The target is OMP200 from Helicobacter: MQEFNLEDLRTRALSLLLNPELISDSMLSWAYTESLEFCAGRKAPIYALYDFALMRLKRLLKMPFSDEDALIYENARKAIERAPLIEAPAQRFVRTRDFGL

The starting design is a nanobody, numbered sequentially along its chain: EVQLLESGGGEVQPGGSLRLSCAASGFTFSGAGMSWYRQAPGKQREWVSYIFAAGYTIYAESVKGRFTISRDNAKNTLYLQMSSLRAEDTAVYYCAKSRGGFDLDPDDEDDFVWGQGTLVTVKP

Structure prediction before any mutation:
Amino acid sequence: MQEFNLEDLRTRALSLLLNPELISDSMLSWAYTESLEFCAGRKAPIYALYDFALMRLKRLLKMPFSDEDALIYENARKAIERAPLIEAPAQRFVRTRDFGL
Amino acid sequence: EVQLLESGGGEVQPGGSLRLSCAASGFTFSGAGMSWYRQAPGKQREWVSYIFAAGYTIYAESVKGRFTISRDNAKNTLYLQMSSLRAEDTAVYYCAKSRGGFDLDPDDEDDFVWGQGTLVTVKP
């Protein structure tokens, strides 16, 4: 499973956006960091984090934002919001399942 | 009601340092994203730095490496530590609170609540 990270977001943005010279490092960082804040406390699907961040990046760069872009953004937002909360580990004793070795 | 009061501005030599403060009240400070902006004479207001509620920070390219945004949630205070100051850093600096949401536009003044500003002058 790939992790959500800034370099992979940059790679995806370069492959998806028509004018890579418009990609500001500051706005890329904004989209990435905003996605981390938005999903804090949840185990969100990695694809949704990338979709959310890429669509936010398009808006931050003032690029045209189609109805399809809006649908991608909304579906990603919903997937993140529906993701299960990260629970604190409370049952270490449950991890020891000693079955005949 | 949200209130933001900047302080710490003044005159400084090139290469010098200043620390700006923003005293905040009227909202849950620890749950809010906060920003610094600046406006030089005759120019549009320009985003400088943003700090998320969880403490993540981002910077405009023009200040990265020279400015540090921070927050003290116990004191409801936002800070901007400025170093290696240059003449082009001369501006009125504004504290801003994000109105929240996931669709914040740093160029939309209506997405923020603004302080009154504090003047920073870097001597030529």
């Amino acid at each position: 499973m790939q992790e959500f990270n800034l370099e992979d977001l940059r790679t995806r943005a370069l492959s998806l956006l028509l004018n890579p010279e418009l990609i500001s490092d500051s706005m890329l960082s904004w989209a990435y960091t905003e996605s981390l804040e938005f999903c804090a406390g949840r185990k969100a699907p990695i694809y949704a984090l990338y979709d959310f961040a890429l669509m936010r990046l398009k808006r931050l760069l003032k690029m045209p934002f189609s109805d399809e872009d809006a649908l991608i953004y909304e579906n990603a937002r919903k997937a993140i919001e529906r993701a299960p909360l990260i629970e604190a580990p409370a049952q270490r004793f449950v991890r020891t399942r000693d079955f005949g070795l | 009601e949200v209130q933001l009061l900047e302080s710490g501005g003044g005159e400084v030599q090139p290469g010098g340092s200043l620390r700006l403060s923003c005293a905040a009240s009227g909202f849950t400070f620890s749950g809010a994203g906060m920003s610094w902006y600046r406006q030089a004479p005759g120019k549009q207001r320009e985003w400088v730095s943003y700090i998320f509620a969880a403490g993540y920070t981002i910077y405009a390219e023009s200040v990265k490496g020279r400015f540090t945004i921070s927050r003290d949630n116990a004191k409801n205070t936002l800070y901007l530590q400025m170093s290696s100051l240059r003449a082009e850093d001369t501006a009125v600096y504004y504290c801003a609170k994000s109105r929240g949401g996931f669709d914040l536009d740093p160029d939309d003044e209506d997405d923020f609540v603004w302080g009154q500003g504090t003047l920073v002058t870097v001597k030529p």

All structures and binding effects described here are predicted by computation, not measured in the laboratory.

## Design 1

Pro106→Glu in the binder's CDR3 gives much lower predicted affinity than the starting design. Pro106 rests against the target's Trp30 and Leu60, and the mutant cannot be placed reliably. A flexible, charged side chain probably suits this hydrophobic patch poorly.

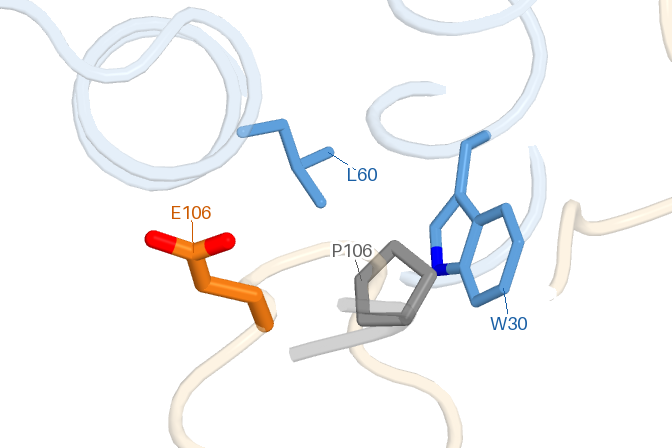
Pro106→Glu laid onto the earlier pose, with the old side chain gray, the new one orange, and target Trp30 and Leu60 blue. Each close-up shows one of several predicted models, with close polar atoms joined by dashes; some don't hold up in repeat predictions, and the text doesn't count them.

## Design 2

With Tyr56→Arg/Leu104→Tyr, predicted affinity is far lower. Tyr56 in CDR2 lies against the target's Thr33 and Leu36, while the Leu104 backbone in CDR3 hydrogen-bonds to target Arg56. No dependable pose emerges, and neither mutation can be singled out.

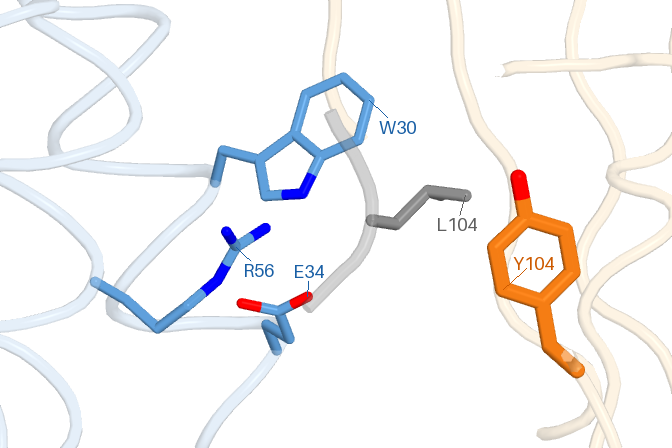
Leu104→Tyr laid onto the earlier pose, near target Trp30, Glu34 and Arg56.

## Design 3

Ile58→Pro/Asp103→Ser lowers predicted affinity sharply, leaving the binding mode uncertain. Ile58 in CDR2 touches the target's Ser29 and Trp30, and Asp103 in CDR3 forms salt bridges with target Arg56 and Arg59. Proline may distort the strand, and serine removes the charge.

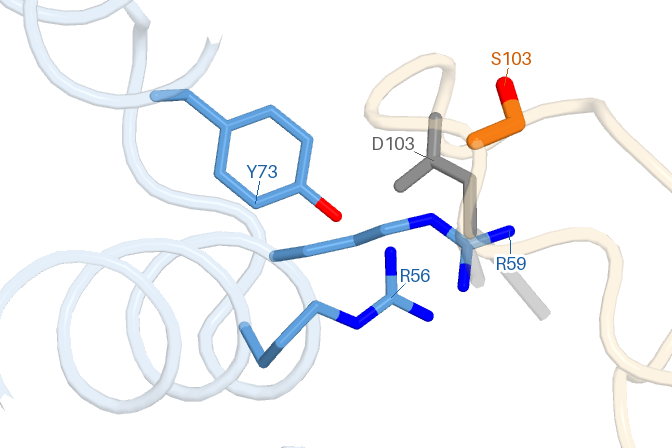
Asp103→Ser beside target Arg56, Arg59 and Tyr73.

## Design 4

Ala54→Leu/Tyr56→Ser in CDR2 raises predicted affinity, and both mutations are carried forward. Leu54 keeps a backbone hydrogen bond to target Glu37 and adds packing against it. Ser56 gives up the tyrosine's contacts with target Thr33 and Leu36 and hydrogen-bonds to Glu37 through backbone and hydroxyl. Surrounding this carboxylate with donors plausibly explains the gain.

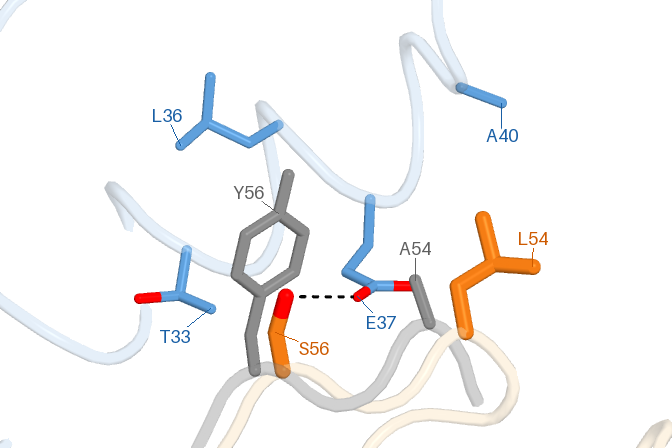
Ala54→Leu/Tyr56→Ser with target Thr33, Leu36, Glu37 and Ala40.

## Design 5

Tyr50→Trp in CDR2 has lower predicted affinity than the best design so far. Either ring lies against target Trp30, so the contacts do not explain the loss.

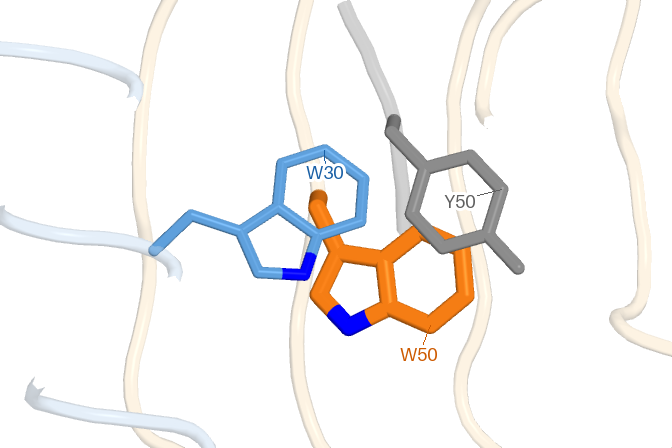
Tyr50→Trp next to target Trp30.

## Design 6

After Phe52→Tyr/Ile58→Gly, predicted affinity is much lower, with no trustworthy pose. The binder's Phe52 covers target Thr33, Glu34 and Glu37, and Ile58 covers target Ser29, Trp30 and Thr33. The added hydroxyl may crowd this helix, while glycine leaves no side chain to pack on it.

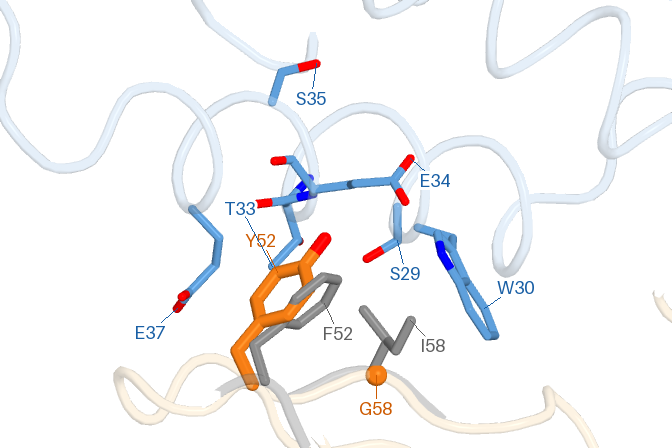
Phe52→Tyr/Ile58→Gly laid onto the earlier pose, with target Ser29, Trp30, Thr33, Glu34 and Glu37.

## Design 7

Gly100→Arg/Asp103→Gly in CDR3 gives higher predicted affinity, and both are kept. Arg100 makes no lasting target contact. Position 103 trades its salt bridge with target Arg56 for a backbone hydrogen bond to target Glu34, and Leu104 now reaches target Trp30. Glycine may let the loop settle closer, though the mutations are not tested separately.

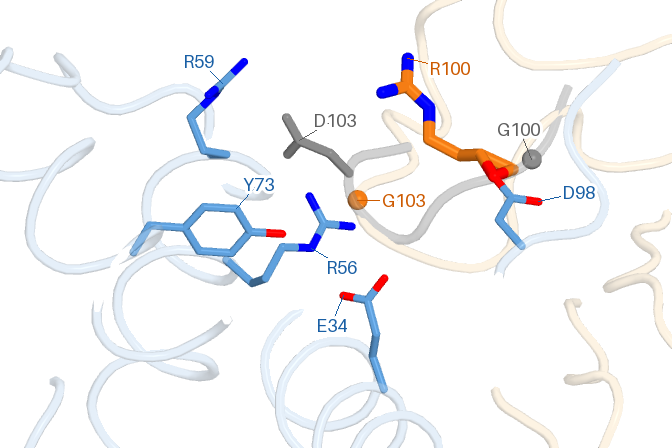
Gly100→Arg/Asp103→Gly with target Glu34, Arg56, Arg59, Tyr73 and Asp98.

## Design 8

With Gly101→Gln in CDR3, predicted affinity is higher, making this the best design so far. Gly101 only grazes target Glu34, Gln101 finds no steady partner, and Leu54 loses its backbone bond to target Glu37. These contacts do not account for the gain.

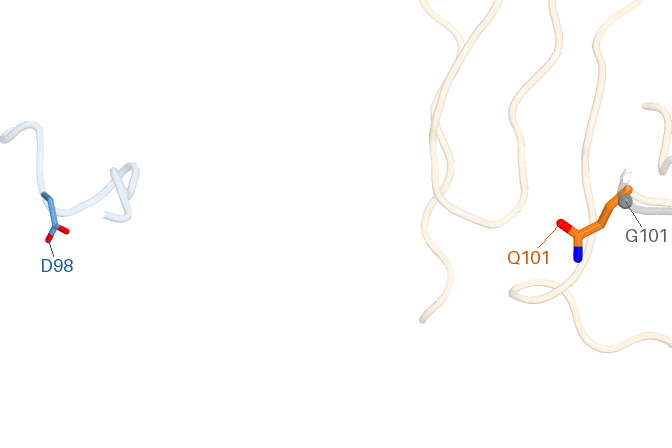
Gly101→Gln shown with target Asp98.

## Design 9

Leu104→Val leaves predicted affinity essentially unchanged and is not adopted. Like leucine, valine touches target Trp30 and bonds to target Arg56 through its backbone, so the smaller side chain seems sufficient. Elsewhere, Trp47 gains contact with target Ser26, and Leu54 regains its bond to target Glu37.

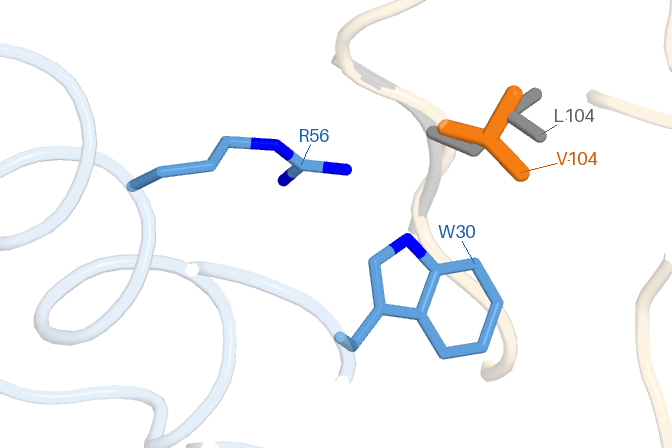
Leu104→Val near target Trp30 and Arg56, with the old binder laid onto the new pose.

## Design 10

Ile58→Met/Asp105→Glu makes predicted affinity much lower. Met58 still meets target Trp30 and Thr33, but Glu105 in CDR3 loses the aspartate's salt bridge to target Lys62. The binder shifts, breaking Trp47's contact with target Met27 and Tyr59's backbone bond to target Ser26. Side-chain shape appears to matter even when charge and hydrophobicity are conserved.

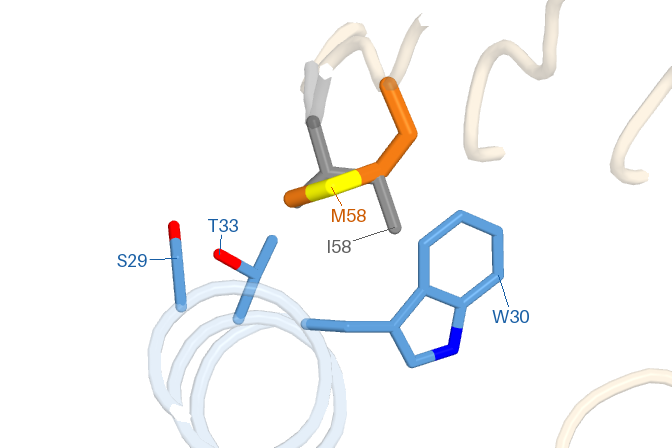
Ile58→Met beside target Ser29, Trp30 and Thr33.

## Design 11

Ile58→Val/Leu104→Val yields higher predicted affinity, and both are carried forward. Val58 touches target Ser29 as well as Trp30 and Thr33, while Val104 keeps the leucine's contacts. The binder's Phe52 now reaches Trp30 too, although Asp107 loses its salt bridge to target Lys62. Since Leu104→Val alone is neutral, the gain likely depends on Val58, whose smaller size may let CDR2 sit closer.

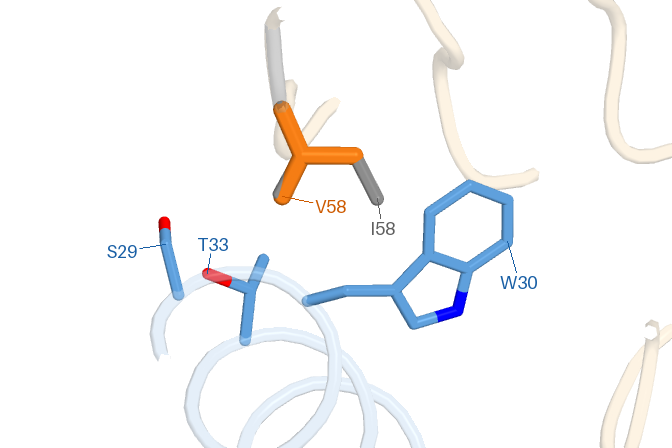
Ile58→Val near target Ser29, Trp30 and Thr33, with the old binder laid onto the new pose.

## Design 12

For Val104→Pro/Asp107→Asn, predicted affinity is lower than for the best design so far. Pro104 keeps the backbone bond to target Arg56 but leaves target Trp30, while Asn107 still leans on target Lys62. Gly55 also loses a backbone bond to target Glu37. Either lost contact could contribute.

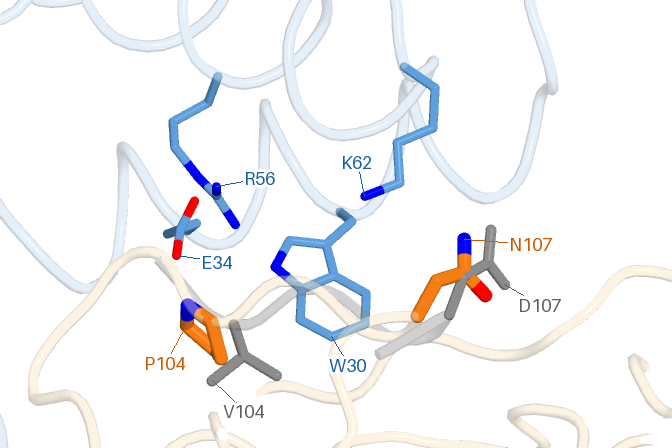
Val104→Pro/Asp107→Asn with target Trp30, Glu34, Arg56 and Lys62.

## Design 13

Gln101→Gly/Asp105→Gly results in far lower predicted affinity. Position 101 still has no steady contact, though the mutation undoes an earlier gain. Gly105 cannot form the salt bridge to target Lys62, and Val104 and Pro106 leave target Trp30 and Leu60, respectively. Asp105 may therefore help anchor the loop.

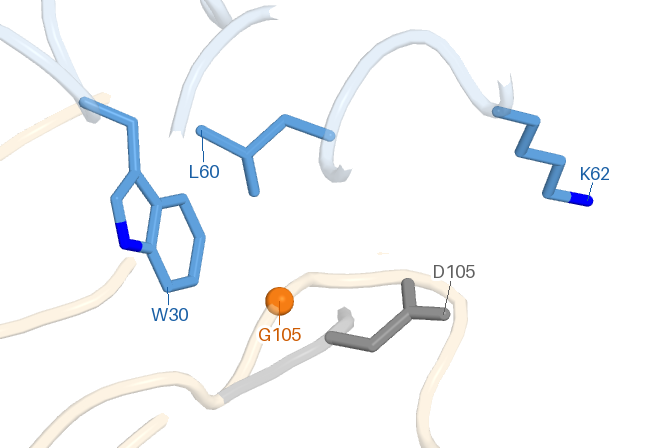
Asp105→Gly near target Trp30, Leu60 and Lys62.

## Design 14

Tyr50→Ala/Phe102→Ile lowers predicted affinity. Ala50 still touches target Trp30, but has less surface to offer. In CDR3, Ile102 keeps the target's Glu34 and Phe38, loses Glu37, and picks up the target's Phe52 and Arg77. Removing either aromatic ring may weaken the packing.

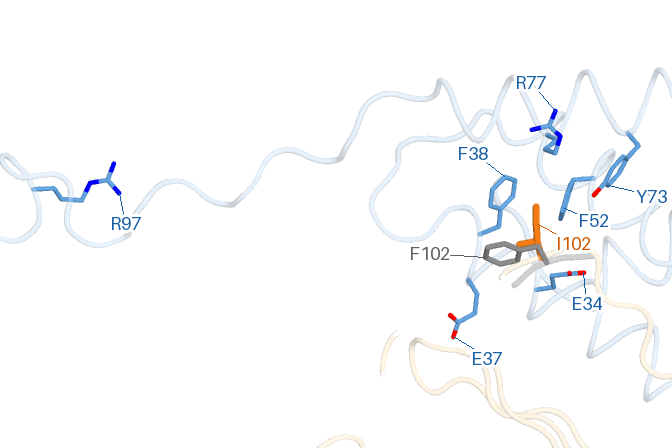
Phe102→Ile among target Glu34, Glu37, Phe38, Phe52 and Arg77.

## Design 15

With Phe52→Tyr/Val58→Met, predicted affinity is much lower, and the complex cannot be modelled with confidence. The original residues fit against the target helix from Ser29 to Glu37, where larger ones may lack room. Tyr52 and Met58 each appear in an earlier large loss, but neither is tried alone.

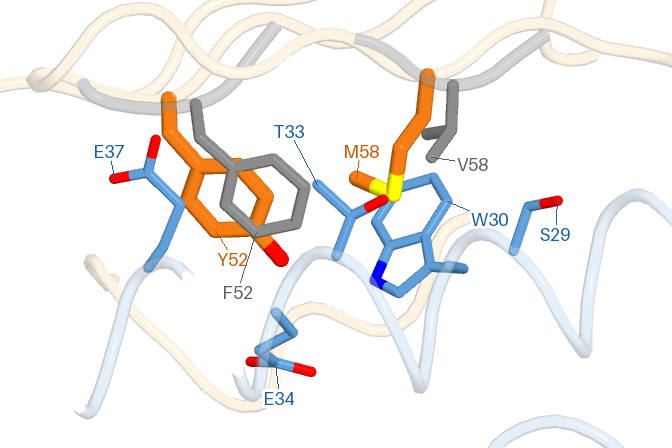
Phe52→Tyr/Val58→Met with target Ser29, Trp30, Thr33, Glu34 and Glu37.

## Design 16

Tyr50→Trp/Gln101→Trp sends predicted affinity far lower. Trp50 stays on target Trp30 and Trp101 merely brushes target Glu37, while the binder's Phe52 loses Trp30 and Gly55 loses its bond to Glu37. Trp50 is unfavorable alone, and bulk at 101 may add to the disturbance.

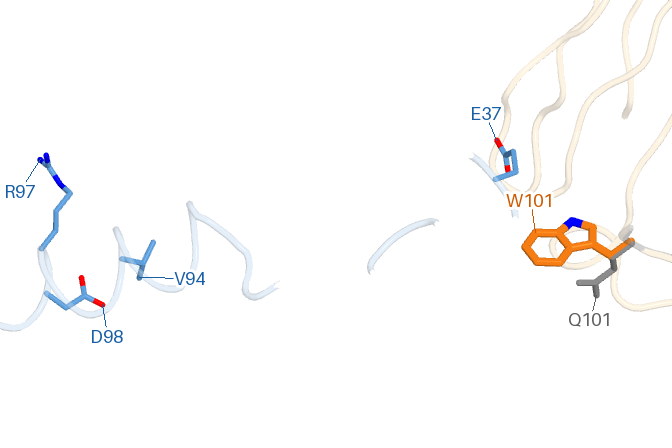
Gln101→Trp with target Glu37, Val94, Arg97 and Asp98.

## Design 17

Gln101→Tyr/Gly103→Asn gives lower predicted affinity. Tyr101 scarcely reaches target Phe38. Asn103 keeps the backbone bond to target Glu34, adding contact with target Arg56 and a hydrogen bond to target Tyr73. However, Phe102 leaves target Glu34 and Glu37, and Gly55 loses its Glu37 bond, which may outweigh those additions.

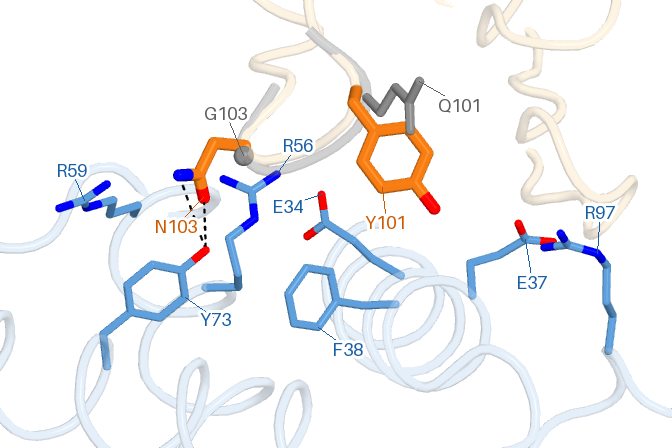
Gln101→Tyr/Gly103→Asn with target Glu34, Glu37, Phe38, Arg56 and Tyr73.

## Design 18

After Leu54→Tyr/Gln101→Tyr, predicted affinity is lower. Tyr54 retains the leucine's contacts with target Glu37 and adds target Ala40, while Tyr101, like glutamine, has no steady partner. The contacts leave the loss unexplained.

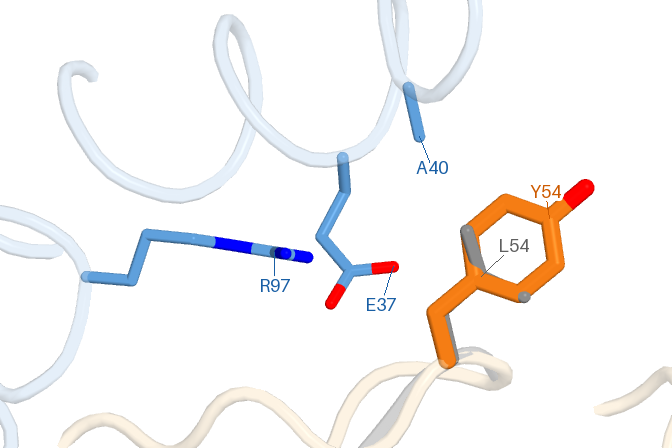
Leu54→Tyr near target Glu37, Ala40 and Arg97.

## The final design

Design 11 is the best overall, with a confidently modelled interface and much higher predicted affinity than the start. It carries Ala54→Leu/Tyr56→Ser/Ile58→Val/Gly100→Arg/Gly101→Gln/Asp103→Gly/Leu104→Val.

Its sequence is: EVQLLESGGGEVQPGGSLRLSCAASGFTFSGAGMSWYRQAPGKQREWVSYIFALGSTVYAESVKGRFTISRDNAKNTLYLQMSSLRAEDTAVYYCAKSRRQFGVDPDDEDDFVWGQGTLVTVKP

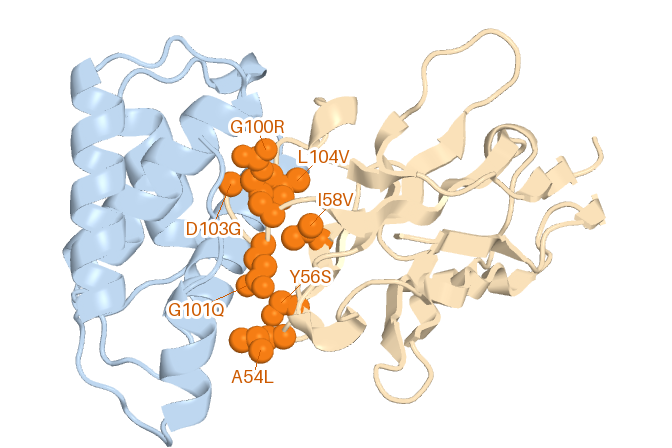
The final complex, with the target pale blue, the binder pale orange and the side chains that differ from the start as orange spheres.

## What OMP200 wants from a binder

The predictions favor a snug hydrophobic cover over target Trp30, made of the binder's aromatic Trp47, Tyr50 and Phe52 and its compact Val58, Val104 and Pro106. Further along that helix, target Glu37 is best met by hydrogen bonds from the backbone of binder positions 54 to 56 and a small hydroxyl side chain at 56.

In CDR3, they favor phenylalanine at 102 against target Glu34, Glu37 and Phe38, glycine at 103, and aspartate at 105 paired with target Lys62. Glutamine is preferred at 101, for reasons the contacts do not reveal.

The predictions argue against glutamate at 106 and tryptophan at 50. On the less direct evidence of paired mutations, they also disfavor tyrosine at 52, proline, glycine or methionine at 58, aromatic residues at 101, and replacing Asp105.